# Ranking minibinder variants against an OmpR/PhoB-type domain

The target was a bacterial OmpR/PhoB-type domain-containing protein.

Target sequence: MLFEAFLQRPGQLLSKAQLEDRLYAFDTEIDSNTIEVHVSRLRKKLGHDVIETSRGLGYRLGAA

Starting binder sequence: SIELKNALSALVNILKSQGVSESIVQFFDDLKGVEELPKEERKENAADGLILAEIFENQEGSKLSKKEKKDVFKVEKLLKKIVKQ

All structures and outcomes described here are computed predictions, untested by experiment.

## Trial 1: K84R

Applied to the starting binder, K84R was predicted to be binding-neutral. In binder helix 4, K84 had no stable target contact, and arginine only grazed target F26 and D27. The swap kept the positive charge and added little, so the start remained the parent sequence, the best design so far.

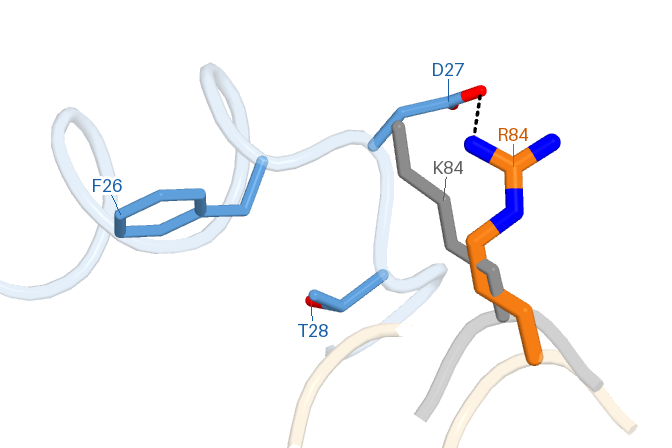
K84R near target F26, D27 and T28, with the old side chain gray, the new one orange and target residues blue. Throughout, dashed lines are the polar contacts of just the one model drawn; the text follows the consensus of the predictions, so the two can differ.

## Trial 2: I51Y

With I51Y, predicted affinity diminished versus the parent sequence. Isoleucine in binder helix 3 had rested against target H38, whereas the tyrosine variant could not be placed reliably on the target. The larger ring may not have fitted, and isoleucine stayed.

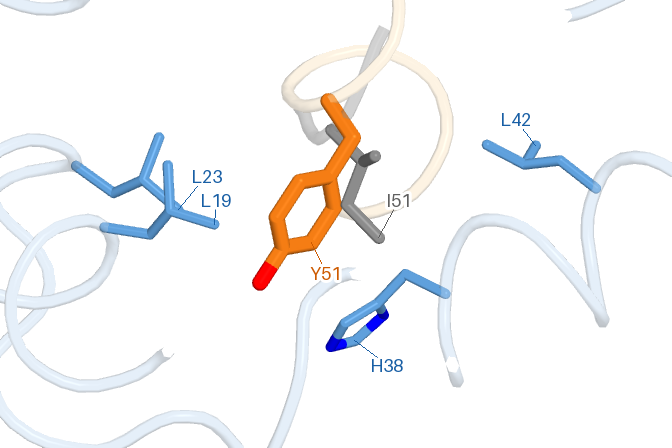
I51Y with target L19, L23, H38 and L42.

## Trial 3: I24L

Following I24L, the target was expected to be bound about as well as by the parent sequence. Both isomers, in binder helix 2, packed against target V50 and L61, suggesting tolerance for either shape. Elsewhere, binder K84 gained a salt bridge to target D27, while binder V20 left target L61 and binder D48 lost its bridge to target R41. The mutation was not kept.

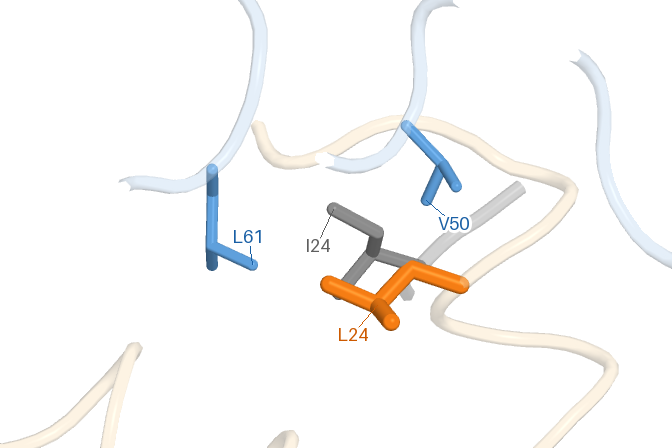
I24L beside target V50 and L61.

## Trial 4: S21M

S21M was predicted to be beneficial for binding. Serine, in the binder loop before helix 2, had only brushed target V50, G62 and A64. Methionine packed against target D49, V50 and G62, probably because its long nonpolar side chain covered surface beyond serine's reach. Binder E44 also gained a salt bridge to target K45, though binder S23 and Q59 lost some packing. S21M entered the parent sequence.

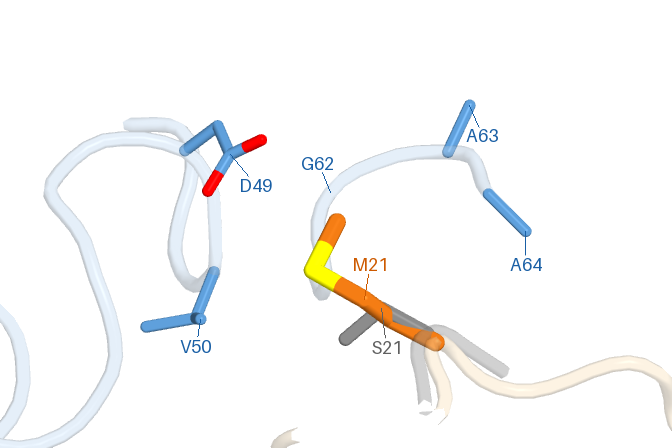
S21M with target D49, V50, G62, A63 and A64.

## Trial 5: E54L

Following E54L, modelled binding was essentially unaltered. Glutamate in binder helix 3 had packed against target L19 and R22 and formed a salt bridge with R22. Leucine kept the packing and added target L23, which plausibly offset the lost charge pair. E54 was retained.

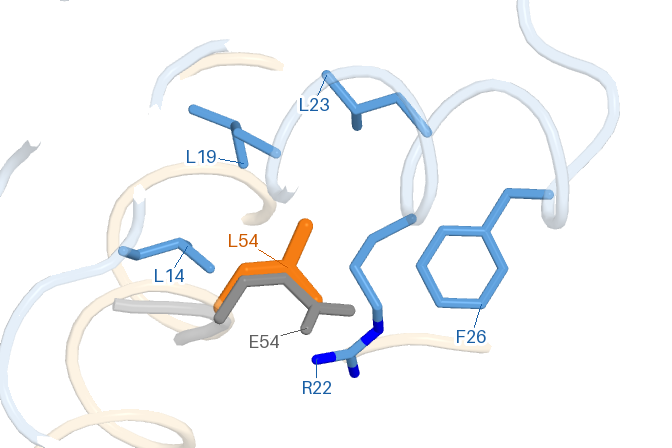
E54L among target L14, L19, R22, L23 and F26.

## Trial 6: E44A

In the predictions, E44A appeared to boost binding. Glutamate in binder helix 3 had formed salt bridges with target R41 and K45, while alanine scarcely reached target H38 and R41, so the direct contacts did not explain the gain. Alanine may have steadied the helix or let other residues settle: binder D48, V83 and K84 gained packing against target R41, I30 and D27, respectively. E44A was carried forward.

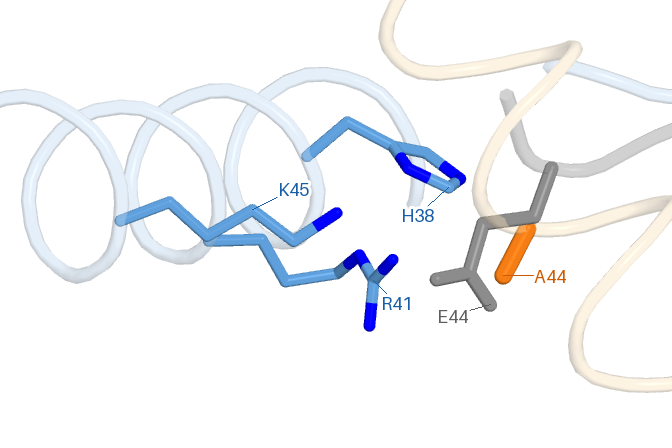
E44A near target H38, R41 and K45.

## Trial 7: D48L

Applied to the parent sequence, D48L disfavored predicted binding. Aspartate in binder helix 3 had hydrogen-bonded to target H38 and formed salt bridges with target R41 and K45. Leucine offered only packing against target H38 and L42, and binder N45 and N58 also lost hydrogen bonds. This basic patch seemed to prefer an acidic partner here, and D48 stayed.

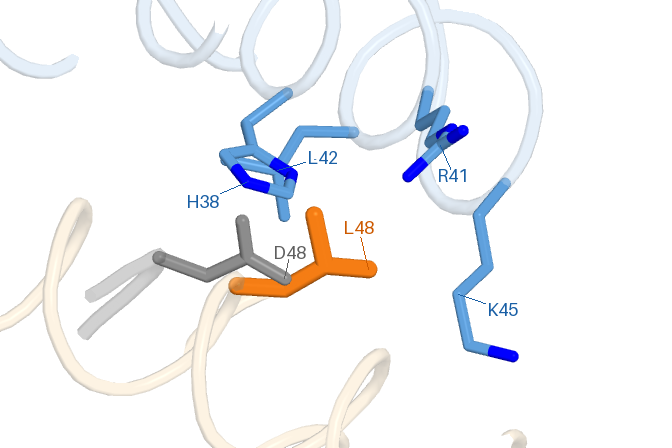
D48L with target H38, R41, L42 and K45.

## Trial 8: A47M

With A47M, computed affinity improved over the parent sequence. Alanine in binder helix 3 had contacted target H38, and methionine extended that packing to target I30, while binder V83 shifted from target I30 to F26. The longer, flexible side chain likely filled spare room at the interface. A47M was adopted.

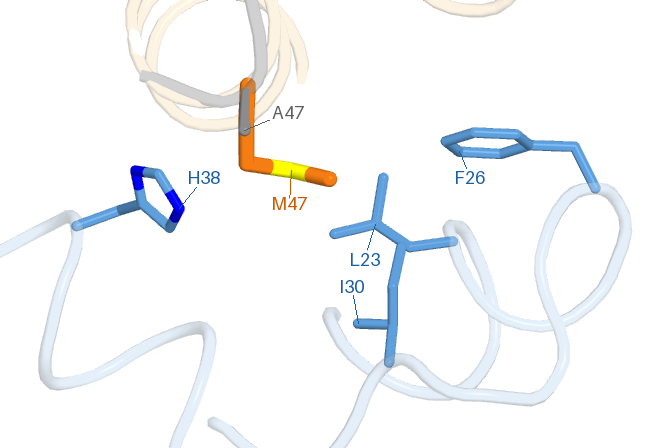
A47M among target L23, F26, I30 and H38.

## Trial 9: L37E

After L37E, the binder was expected to hold the target about as well as before. Neither residue at this binder loop position made lasting contact with the target, consistent with the neutral result. Binder N45 gained a hydrogen bond to target R41, and binder N58 lost its bond to the target G11 backbone. The parent sequence was unchanged.

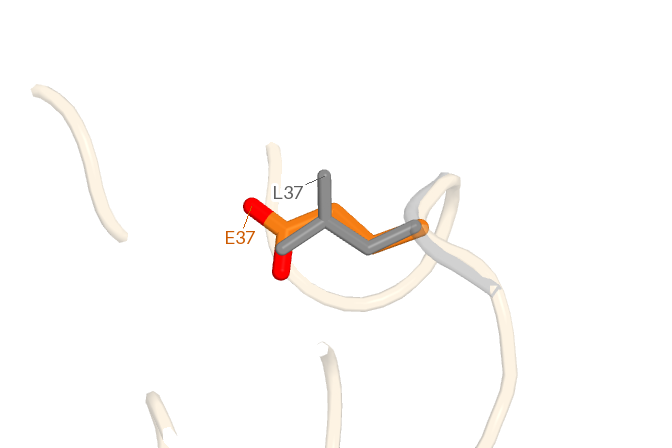
L37E, with no target residue close enough to be drawn.

## Trial 10: A44Q

A44Q was predicted to be detrimental to binding. Like alanine, glutamine only skimmed target H38 and R41, but binder F27, D48 and V83 lost packing against target L42, R41 and F26, respectively. Since both glutamate and uncharged glutamine trailed alanine, small size or helix preference probably mattered more than charge. A44 stayed.

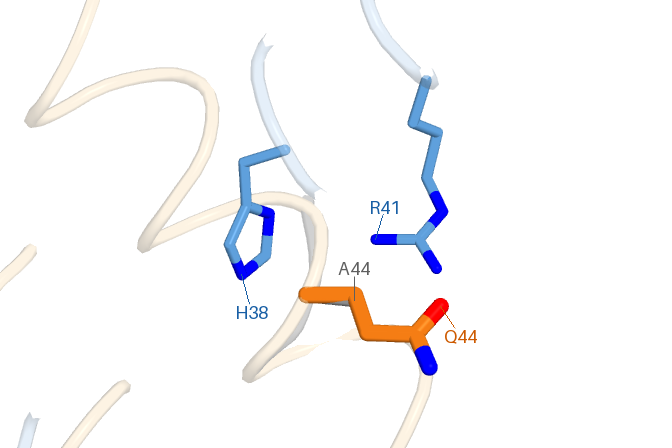
A44Q beside target H38 and R41.

## Trial 11: M21S and S23A

Following M21S and S23A together, modelled binding was reduced. At binder position 21, serine gave up methionine's packing against target D49, V50 and G62 and rested on target A64 instead. Position 23, in binder helix 2, made only glancing contact with target L46 and V50 either way. Losing methionine was the likelier cause given trial 4, although this pair alone could not show it. Neither mutation was kept.

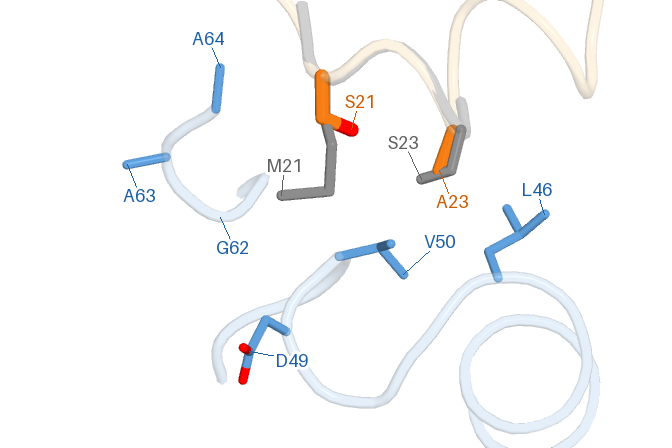
M21S and S23A with target L46, D49, V50, G62, A63 and A64.

## Trial 12: L52K

In the predictions, L52K appeared to compromise binding severely. Leucine in binder helix 3 had nestled against target L42 and I51, and the lysine variant yielded no dependable bound structure. Burying a charge among those nonpolar side chains was probably too costly. L52 was retained.

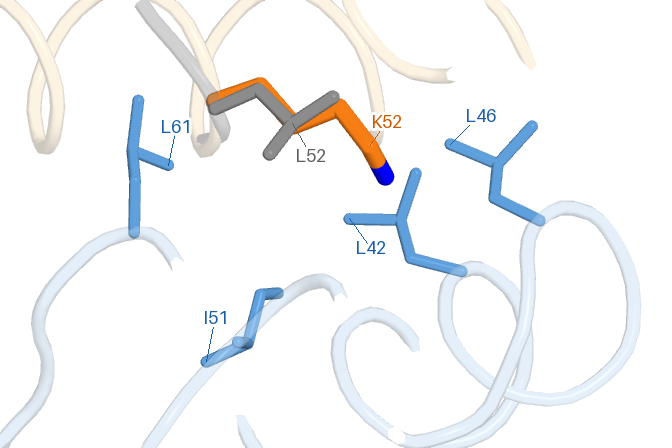
L52K laid onto the earlier design's pose, with target L42, L46, I51 and L61.

## Trial 13: D48Y

Applied to the parent sequence, D48Y was computed to disfavor binding. Tyrosine lay against target R41, L42 and K45 but lacked aspartate's salt bridges and its hydrogen bond to target H38. As with leucine, packing apparently could not replace those polar interactions. Binder D48 again stayed.

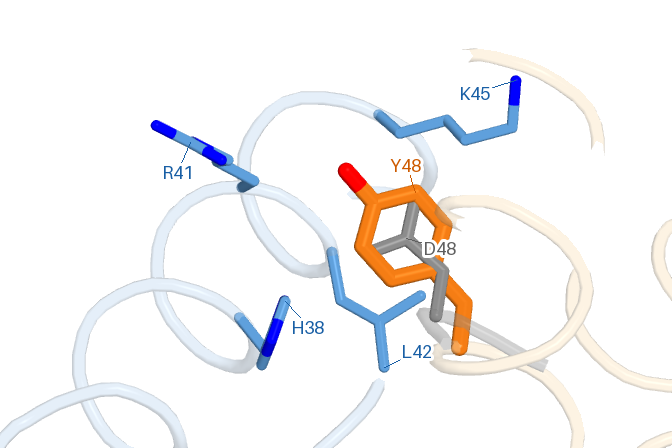
D48Y with target H38, R41, L42 and K45.

## Trial 14: E60Y and K80A

With E60Y and K80A together, predicted affinity improved greatly over the parent sequence. In binder helix 3, E60 had no persistent target contact, and tyrosine only grazed target L61. In binder helix 4, both lysine and alanine at position 80 packed against target F26.

The main contact changes lay elsewhere. Binder M47 moved from target I30 to L23 and T28, and binder I51 gained target L23, while binder V83 left target F26 and binder N58 lost its hydrogen bond to target G11. The interface may have settled into a better fit, but neither mutation was tried alone, so neither could take the credit. Both were carried forward.

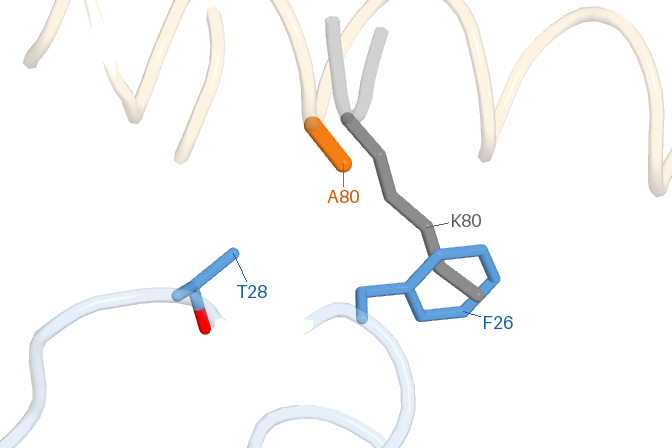
K80A near target F26 and T28.

## Trial 15: I51S

Following I51S, the target was expected to be bound far worse than by the parent sequence. Binder I51 had sat among target L23, I35 and H38, and no trustworthy placement emerged with serine. Small, polar serine and bulky tyrosine had both fared poorly, suggesting a site suited to a medium-sized nonpolar side chain. I51S was dropped.

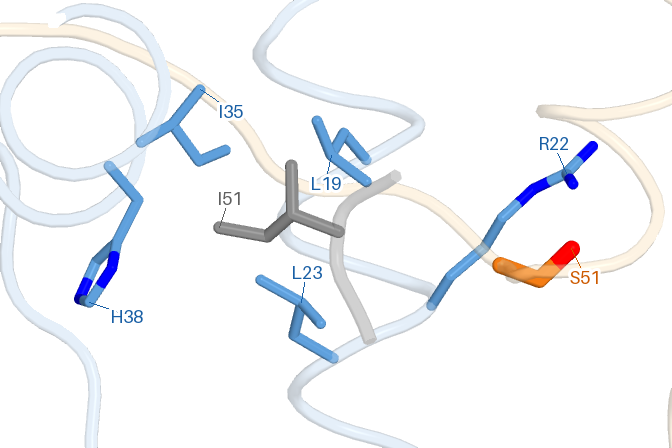
I51S laid onto the earlier design's pose, with target L19, R22, L23, I35 and H38.

## Trial 16: S23A

On its own, S23A was predicted to be neutral for binding. Serine and alanine alike only brushed target L46 and V50, so the hydroxyl seemed dispensable. This supported M21S as the source of the decline in trial 11. Binder S23 was retained.

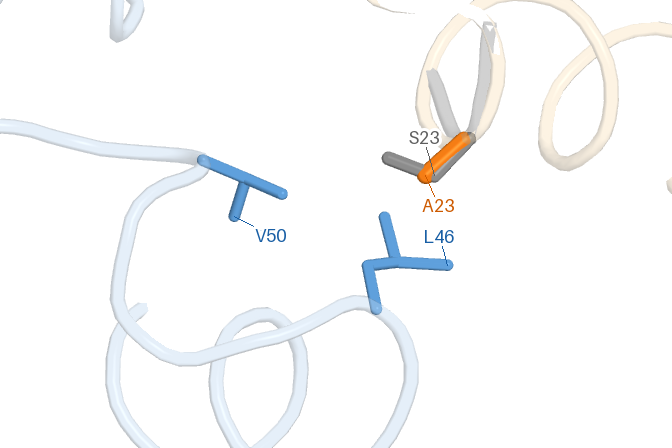
S23A beside target L46 and V50.

## Trial 17: N45D

Following N45D, computed binding was about the same. Asparagine in binder helix 3 had hydrogen-bonded to target K45, and aspartate formed salt bridges with target R41 and K45. Binder D48 already paired with those residues, so another acid may have had little to add. N45D was not kept.

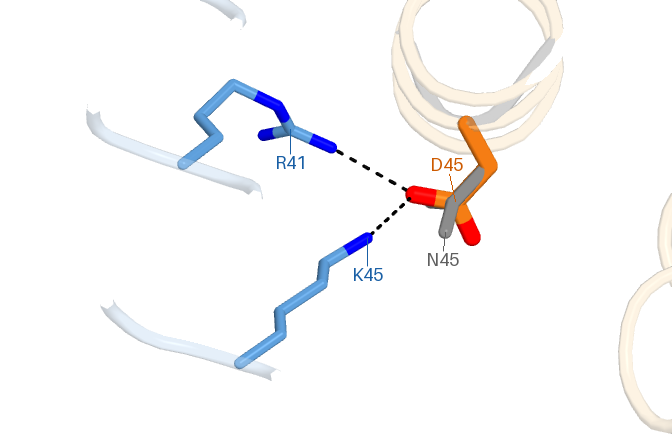
N45D with target R41 and K45.

## The final design

The best design was the parent sequence from trial 14, carrying S21M, E44A, A47M, E60Y and K80A. Its predicted binding was far better than that of the start, and its interface was modelled with confidence.

Final binder sequence: SIELKNALSALVNILKSQGVMESIVQFFDDLKGVEELPKEERKANAMDGLILAEIFENQYGSKLSKKEKKDVFKVEKLLAKIVKQ

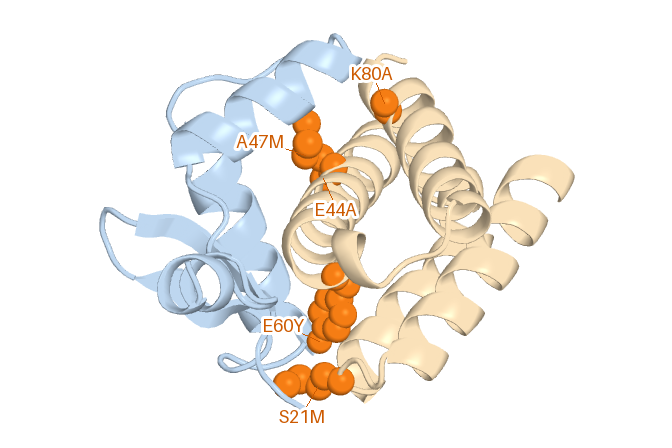
The whole final complex, with the target pale blue, the binder pale orange and side chains that differ from the start as orange spheres.

## What this target wants from a binder

The predictions favored an interface built on binder helix 3, with aliphatic side chains at its center: I51 against target L23, I35 and H38, and L52 against target L42, I51 and L61. Beside them, they favored aspartate at binder position 48, facing target H38, R41 and K45. Binder I55, F56 and Q59 covered the target strand around L61, but were never varied.

Around this center, the predictions favored methionine's nonpolar reach at binder positions 21 and 47, a small alanine at 44, and Y60 with A80 as a pair. They disfavored lysine at 52, tyrosine or serine at 51, leucine or tyrosine at 48, serine at 21 and long polar side chains at 44. Salt bridges had to be judged site by site: those of binder D48 appeared valuable, while adding them at 45 or giving one up at 54 left predicted binding about the same.